User: How does a nanobody grip a surface that mixes greasy methionine, proline and alanine side chains with charged and polar groups, which give up their water only at a cost? That is the problem at this site on enamine deaminase RidA from Actinomycetes.

Target: MGPYSTAIRSNGFVHLSGQGGLDPATGERVPGGIQAETMQTVANIEALLGRAGLSLMDLVSVTCYLVDLGEWEMMNRAYSTALGDARPVRTAVGVSALPFGLRLEMTAIADAAR

Starting nanobody: QVQLVESGGGLVQAGDSLTLSCAASGRTGTKKFSGWFRQHPGKEREFVASIYGSRRITYYADSVKGRFTISRDDVKNMVYLQMNSLKPEDTAVYYCAALVYLRGSGGPGAHFYWGQGTQVTVSS

Modelled complex:
């Protein structure tokens, strides 16, 4: 556990720390590449939102950090599938590395005022 | 707990077909993703095909599109992979995977369950 909160509610919004494709039971990166990591990342975000009484439909903003932008299309397929009808604004950028050897990390903000 | 068991692998010749099956047992939960991944010797597992949600949205890796078909029988808790026009490049251990929400208040959300794998070997 790091020196930060995983979620903070402030002024009607819930701010989530960066989430990755880590198995919630073991803390290890899931196998299966960017598709599996994306699916698990969104599932982890959904679980955190659920603790706040929210769902993916409450997301307003997502930033995706990818180590390899060549995997963007594959990430996007998994992301779109996992989000269903949810349509937050999104930015995707390339980075040199992520912790735990992750291919993808996502930060997110949800609207808790509805 | 969900347990996944693959079957249907084997040794075949290029051009042949195989059907892989994946049986799920245990708590049924809400499955958002069911799919097949494969692992070539010395490589990480890679995506092959998926079927998602109640609308059964399917996706395929470019390398198998048009040759492989994923399907799902929700009554029997089975997922299938029909593999046609097999090539030596398809040789791998094939894994069934599912992303499952386990029911229960305060539960940990969803995580992947994996089968033990079934070997498919395609000789030239």
């Amino acid at each position: 556990m790091g020196p930060y909160s995983t979620a903070i509610r402030s002024n009607g919004f819930v701010h989530l720390s960066g989430q990755g494709g880590l198995d919630p039971a073991t803390g290890e990166r899931v196998p299966g590449g960017i598709q599996a990591e994306t699916m698990q990342t969104v599932a982890n975000i959904e679980a955190l939102l659920g603790r706040a009484g929210l769902s993916l439909m409450d997301l307003v903003s997502v930033t995706c950090y990818l180590v390899d932008l060549g995997e963007w299309e594959m990430m996007n397929r998994a992301y779109s599938t996992a989000l269903g009808d949810a349509r937050p604004v999104r930015t995707a950028v390339g980075v040199s590395a992520l912790p735990f050897g992750l291919r993808l990390e996502m930060t997110a903000i949800a609207d808790a005022a509805r | 707990q969900v347990q996944l068991v693959e079957s249907g692998g084997g040794l075949v010749q290029a051009g042949d077909s195989l059907t892989l099956s994946c049986a799920a047992s245990g708590r049924t939960g809400t499955k958002k993703f069911s799919g097949w991944f494969r692992q070539h010797p010395g490589k990480e597992r890679e995506f092959v095909a998926s079927i998602y949600g109640s609308r059964r949205i399917t996706y395929y890796a470019d390398s198998v599109k048009g040759r492989f078909t994923i399907s799902r029988d929700d009554v029997k808790n089975m997922v299938y992979l029909q593999m046609n026009s097999l090539k030596p490049e398809d040789t791998a251990v094939y894994y069934c995977a599912a992303l499952v929400y386990l029911r229960g208040s305060g539960g940990p959300g969803a995580h992947f369950y994996w089968g033990q794998g079934t070997q498919v070997t395609v000789s030239s």

Reply: In general, it must cover the nonpolar patches while offering partners to the polar groups it buries. Every structure and binding verdict here is computed from a model of the interface, not measured. Each trial is compared with the incumbent, the best design so far. Numbering runs sequentially along each chain, not by an antibody scheme.

User: What does p.Phe33Ile + p.His111Phe do to the binder?

Reply: It comes out far behind in the prediction. In CDR3, Phe111 lies against target Pro24 and Ala25 but cannot make histidine's hydrogen bond to Asp23. In CDR1, Ile33 still meets target Met39, while binder Tyr52 loses that methionine and its hydrogen bond to the target's Thr81 backbone. Either swap could be responsible.

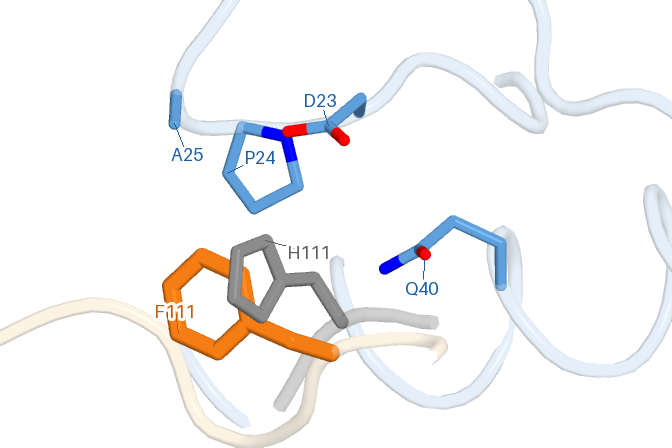
The p.His111Phe swap, with the old side chain gray, the new one orange, and target Asp23, Pro24, Ala25 and Gln40 blue. Only one of the repeated predictions is pictured each time, with dashes for its possible hydrogen bonds; the description keeps to bonds found in a majority of the models.

User: And p.Tyr101Ile + p.Phe112Ile?

Reply: This pair is predicted to destabilize the complex greatly. Binder Tyr101 hydrogen-bonds to target Glu46, which isoleucine only grazes. Binder Phe112 covers target Ala36, Met39 and Gln40, whereas Ile112 packs against just Ala36, with a backbone hydrogen bond to Gln40. Isoleucine probably lacks the reach of the rings, though the two losses cannot be separated.

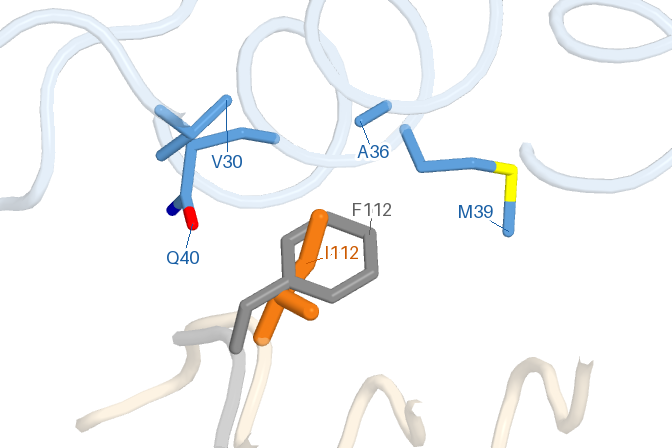
The p.Phe112Ile swap beside target Val30, Ala36, Met39 and Gln40.

User: What about p.His111Arg?

Reply: It ranks far higher and becomes the incumbent. Histidine's hydrogen bond to target Asp23 gives way to a salt bridge, and packing spreads from Pro24 to Asp23 and Ala25. A long side chain with a polar tip seems to suit this acidic loop, even though binder Tyr52 and Tyr101 lose their hydrogen bonds. Binder Lys65 also no longer sits near the like charge of target Arg77.

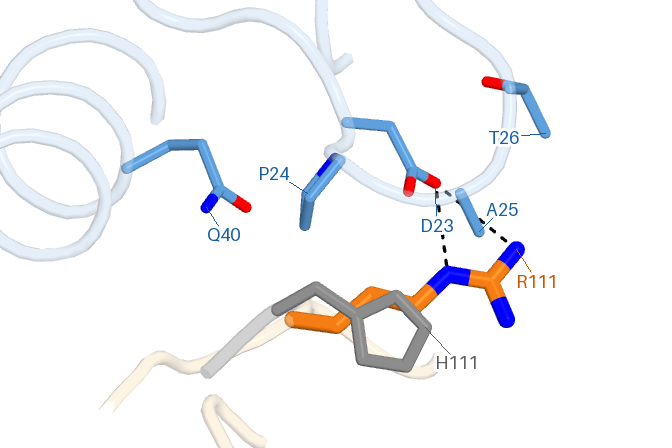
The p.His111Arg swap with target Asp23, Pro24, Ala25, Thr26 and Gln40.

User: How does p.Tyr52Gln + p.Ala110Phe fare?

Reply: It ranks lower than the incumbent. In CDR2, Gln52 keeps tyrosine's contact with target Thr81 but loses Met39. Binder Phe110 retains the backbone hydrogen bond to target Gln40 and adds packing on Ala43. Lost methionine cover or awkward new bulk could explain the drop, but neither is isolated.

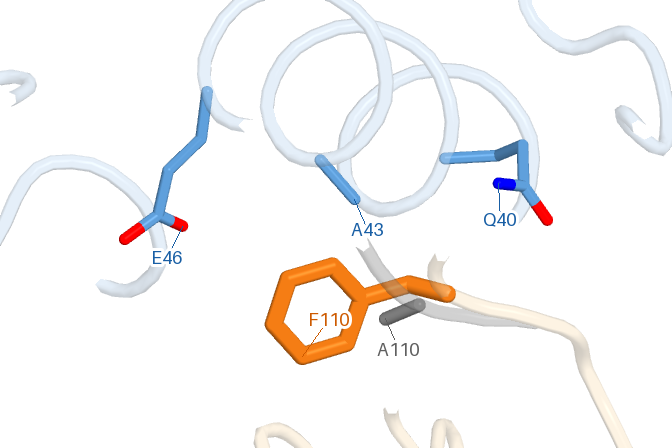
The p.Ala110Phe swap near target Gln40, Ala43 and Glu46.

User: What happens with p.Leu102Tyr + p.Arg111Thr?

Reply: The prediction is about level, so the incumbent stays. Binder residue 102 only brushes target Pro24 either way. Thr111 trades arginine's salt bridge and packing for a hydrogen bond to target Asp23, and binder Tyr101 gains contact with target Ala43. A neutral partner for Asp23 can apparently serve, at least in this combination.

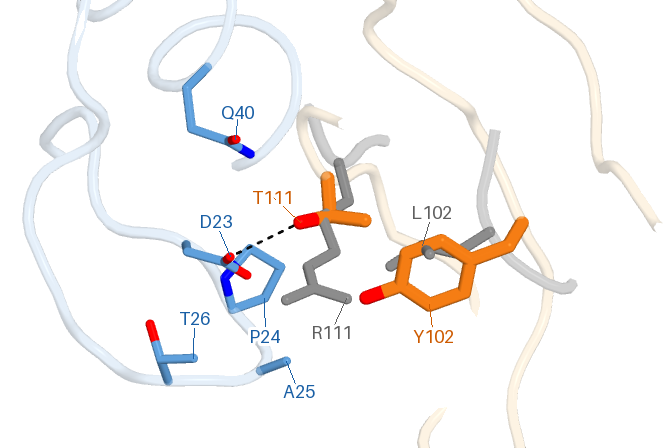
The p.Leu102Tyr + p.Arg111Thr swaps with target Asp23, Pro24, Ala25, Thr26 and Gln40.

User: And p.Leu99Asp + p.Arg111Gly?

Reply: That variant ranks far lower. Its placement is too uncertain to read new contacts. In the incumbent, Leu99 rests on target Met39 and Arg111 engages the target's Asp23 loop. Putting a charge beside methionine and removing the arginine side chain could each be costly.

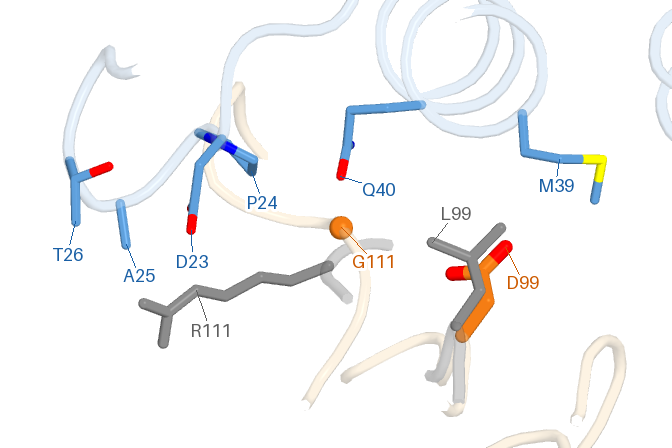
The p.Leu99Asp + p.Arg111Gly variant laid onto the earlier design's pose, with target Asp23, Pro24, Ala25, Thr26, Met39 and Gln40.

User: What does p.Gly109Leu do?

Reply: It leaves the ranking essentially unchanged and is not kept. The binder's glycine skims target Ala43 and Ala47, while leucine lies against Pro24. That added nonpolar contact brings no clear predicted benefit.

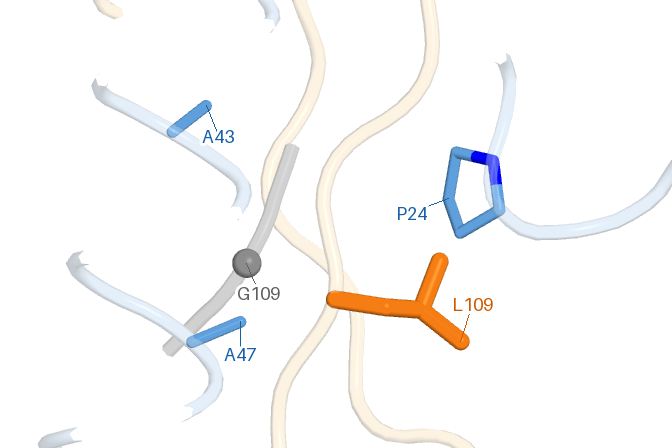
The p.Gly109Leu swap among target Pro24, Ala43 and Ala47.

User: How about p.Leu99Arg + p.Gly106Asn?

Reply: The prediction puts it far behind. No reliable arrangement emerges to compare with the incumbent, where Leu99 meets target Met39 and Gly106 grazes target Arg51. Both charges at binder position 99 now accompany large losses, suggesting a need for a nonpolar side chain, although each comes with another swap.

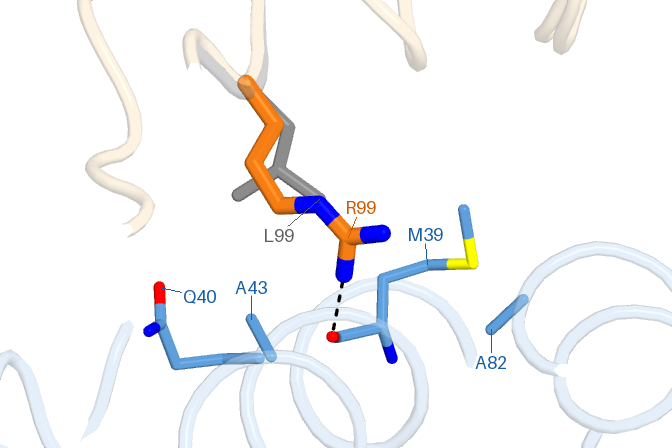
The p.Leu99Arg swap with target Met39, Gln40, Ala43 and Ala82.

User: And p.Lys31Thr + p.Gly109Ile?

Reply: This comes out ahead in the prediction, and both swaps carry forward. Binder residue 31 has no stable target contact before or after. Ile109 packs against target Pro24, replacing glycine's faint helix contacts. Binder Tyr101 gains packing on target Ala43 and Glu46 and a hydrogen bond to the latter, while binder Arg111 loses its packing on Asp23. Since leucine also reaches Pro24 without benefit, that contact alone seems insufficient; isoleucine's branching may help seat CDR3, or Thr31 may act indirectly.

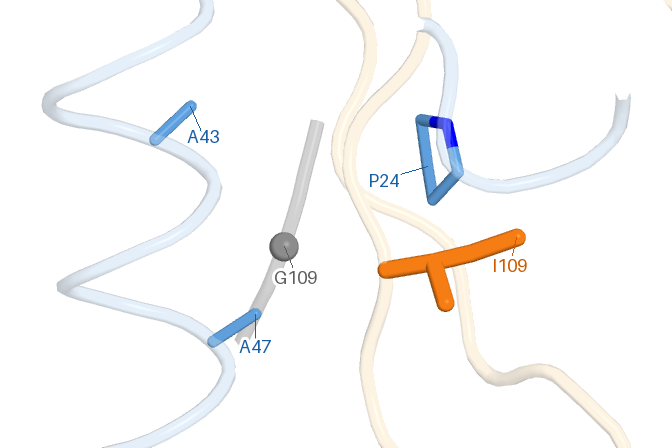
The p.Gly109Ile swap among target Pro24, Ala43 and Ala47.

User: What follows from p.Ile109Asn?

Reply: It is predicted to destabilize the complex. Asparagine leaves target Pro24 and scarcely reaches Ala47, and binder Tyr101 loses target Ala43. This single swap supports a role for isoleucine itself, plausibly through both its packing and the loop shape it favors.

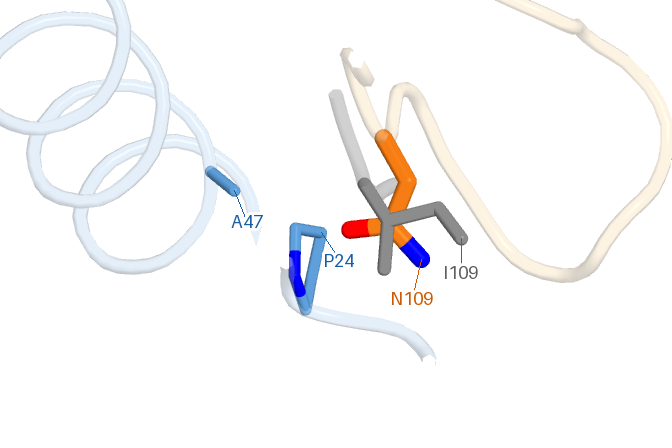
The p.Ile109Asn swap beside target Pro24 and Ala47.

User: What about p.Ser54Arg + p.Gly104Tyr?

Reply: It roughly ties with the incumbent, which stays. Neither binder position holds a lasting contact with the target, before or after, so the larger side chains seem to have nothing to engage.

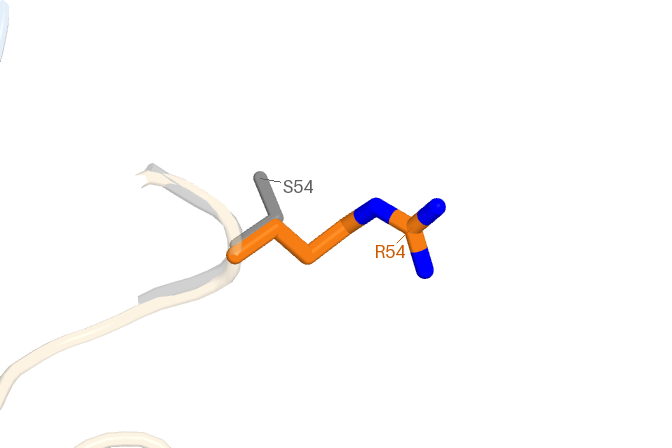
The p.Ser54Arg swap, with no target residue close enough to draw.

User: And p.Arg55Asn?

Reply: It ranks lower. Binder Arg55 only just reaches target Asp85, and asparagine has no persistent contact, though binder Leu99 gains packing on target Ala43. The contacts explain little here; losing a longer-range attraction between opposite charges is one possibility.

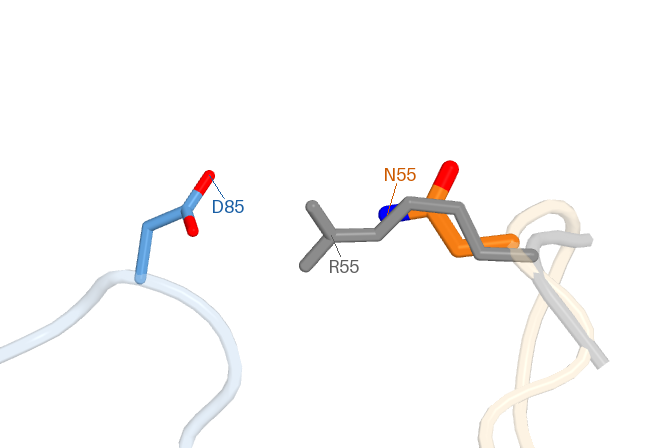
The p.Arg55Asn swap near target Asp85.

User: How does p.Gly104Tyr do alone?

Reply: It comes out about even and is not adopted. Neither glycine nor tyrosine at this CDR3 position settles against the target, in keeping with the paired trial.

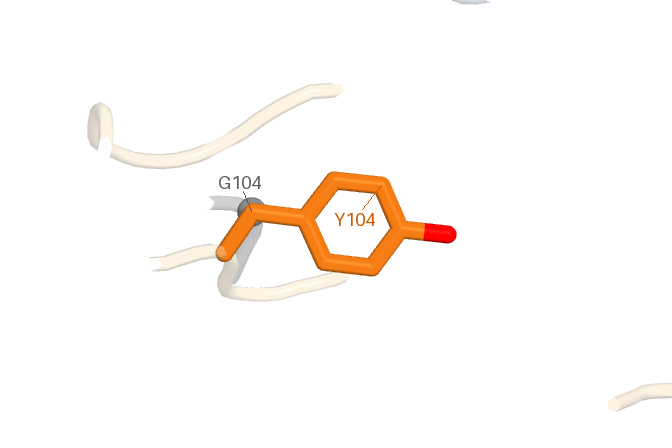
The p.Gly104Tyr swap, with no target residue near enough to show.

User: What does p.Phe33Ala + p.Ile57Ser change?

Reply: The ranking holds about steady, so the incumbent remains. Binder Ala33 gives up most of the ring's contact with target Met39, while Ser57 brushes target Thr81, where isoleucine has no regular contact. Binder Tyr59 gains packing on target Gln35 and Ala78 and a hydrogen bond to the Met74 backbone, which may offset the missing ring.

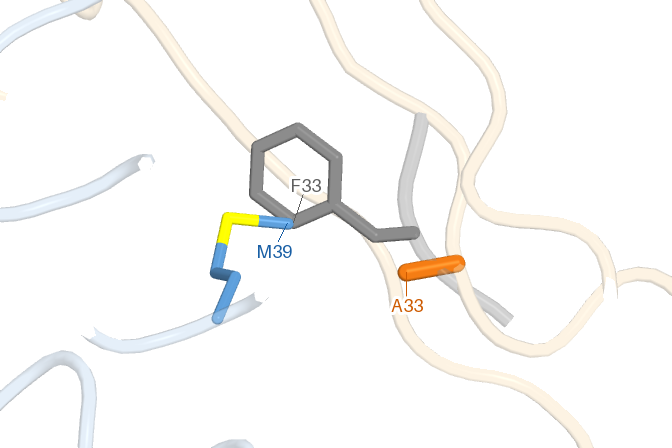
The p.Phe33Ala swap beside target Met39.

User: And p.Ser54Arg by itself?

Reply: It ranks about the same and is left out. Like serine, arginine finds no steady target partner from this CDR2 position, so simply adding positive charge here appears to offer nothing.

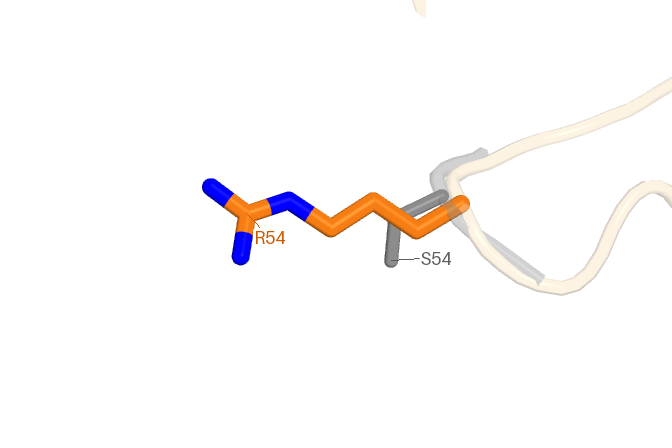
The p.Ser54Arg swap alone, with no target residue within drawing range.

User: What happens with p.Tyr52Ala?

Reply: Predicted stability is about unchanged, and the incumbent keeps its tyrosine. That ring covers target Met39, Thr81 and Ala82, whereas alanine hardly reaches Thr81. Binder Tyr101 also loses its packing on target Ala43 and its hydrogen bond to Glu46. Binder Tyr59 may again compensate, packing against target Gln35 and hydrogen-bonding to it and to the Met74 backbone.

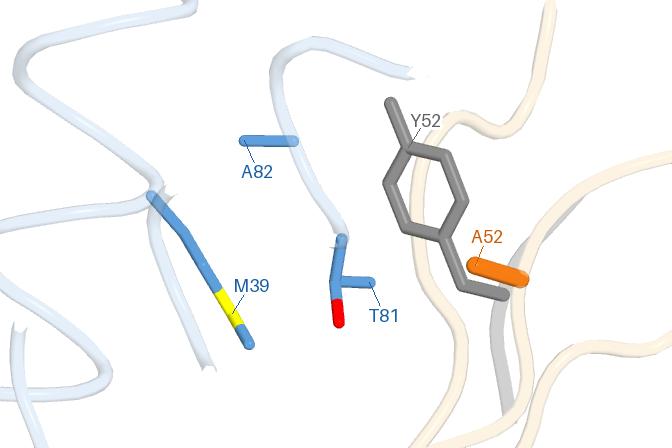
The p.Tyr52Ala swap with target Met39, Thr81 and Ala82.

User: How about p.Tyr52His + p.Tyr101Lys?

Reply: It is neither clearly ahead nor behind in the prediction, and is not kept. Binder His52 retains only target Thr81. Lys101 makes glancing contact with target Glu46, giving up tyrosine's hydrogen bond and packing without forming a salt bridge, and binder Phe112 loses target Gln40. The contacts do not explain why these losses cost so little.

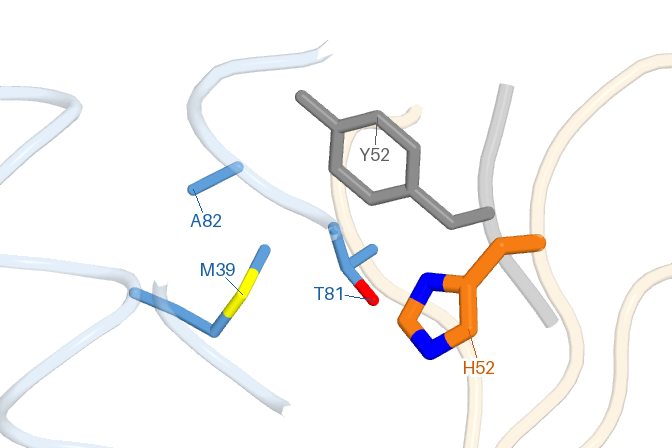
The p.Tyr52His swap with target Met39, Thr81 and Ala82.

User: Which design is best overall?

Reply: The incumbent carrying p.Lys31Thr + p.Gly109Ile + p.His111Arg, which ranks far higher than the start and has a confidently modeled interface.

Its sequence: QVQLVESGGGLVQAGDSLTLSCAASGRTGTTKFSGWFRQHPGKEREFVASIYGSRRITYYADSVKGRFTISRDDVKNMVYLQMNSLKPEDTAVYYCAALVYLRGSGGPIARFYWGQGTQVTVSS

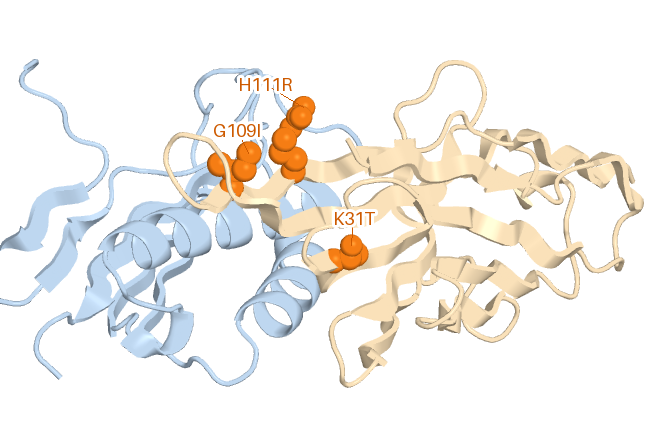
The whole final complex, with the target pale blue, the binder pale orange, and side chains that differ from the start as orange spheres.

User: So what does this target want from a binder?

Reply: The predictions favor a CDR3 that engages the target's Asp23 loop and covers the helix around Met39. Binder position 111 does best with a polar partner for Asp23: arginine gives the clearest gain, and threonine keeps pace in one pairing. At binder position 109, beside target Pro24, isoleucine is favored over asparagine, while leucine merely matches glycine. Nonpolar Leu99 and aromatic Phe112 appear worth keeping against target Met39, though that evidence comes from paired swaps. Binder Arg55 is preferred to asparagine despite its faint contact.

Around these, the modeled framework packs Phe37, Arg45, Phe47 and Trp114 against the target stretch from Pro31 to Ala36. Binder Lys32, Glu44 and Asp62 form salt bridges with target Glu46, Arg103 and Arg77, respectively. No trial tests those binder positions.

The predictions argue against a charge at binder position 99, trimming the rings at 101 and 112 together, and leaving target Asp23 without a partner. Binder position 52 tolerates alanine, and extra bulk at 54 or 104 earns nothing.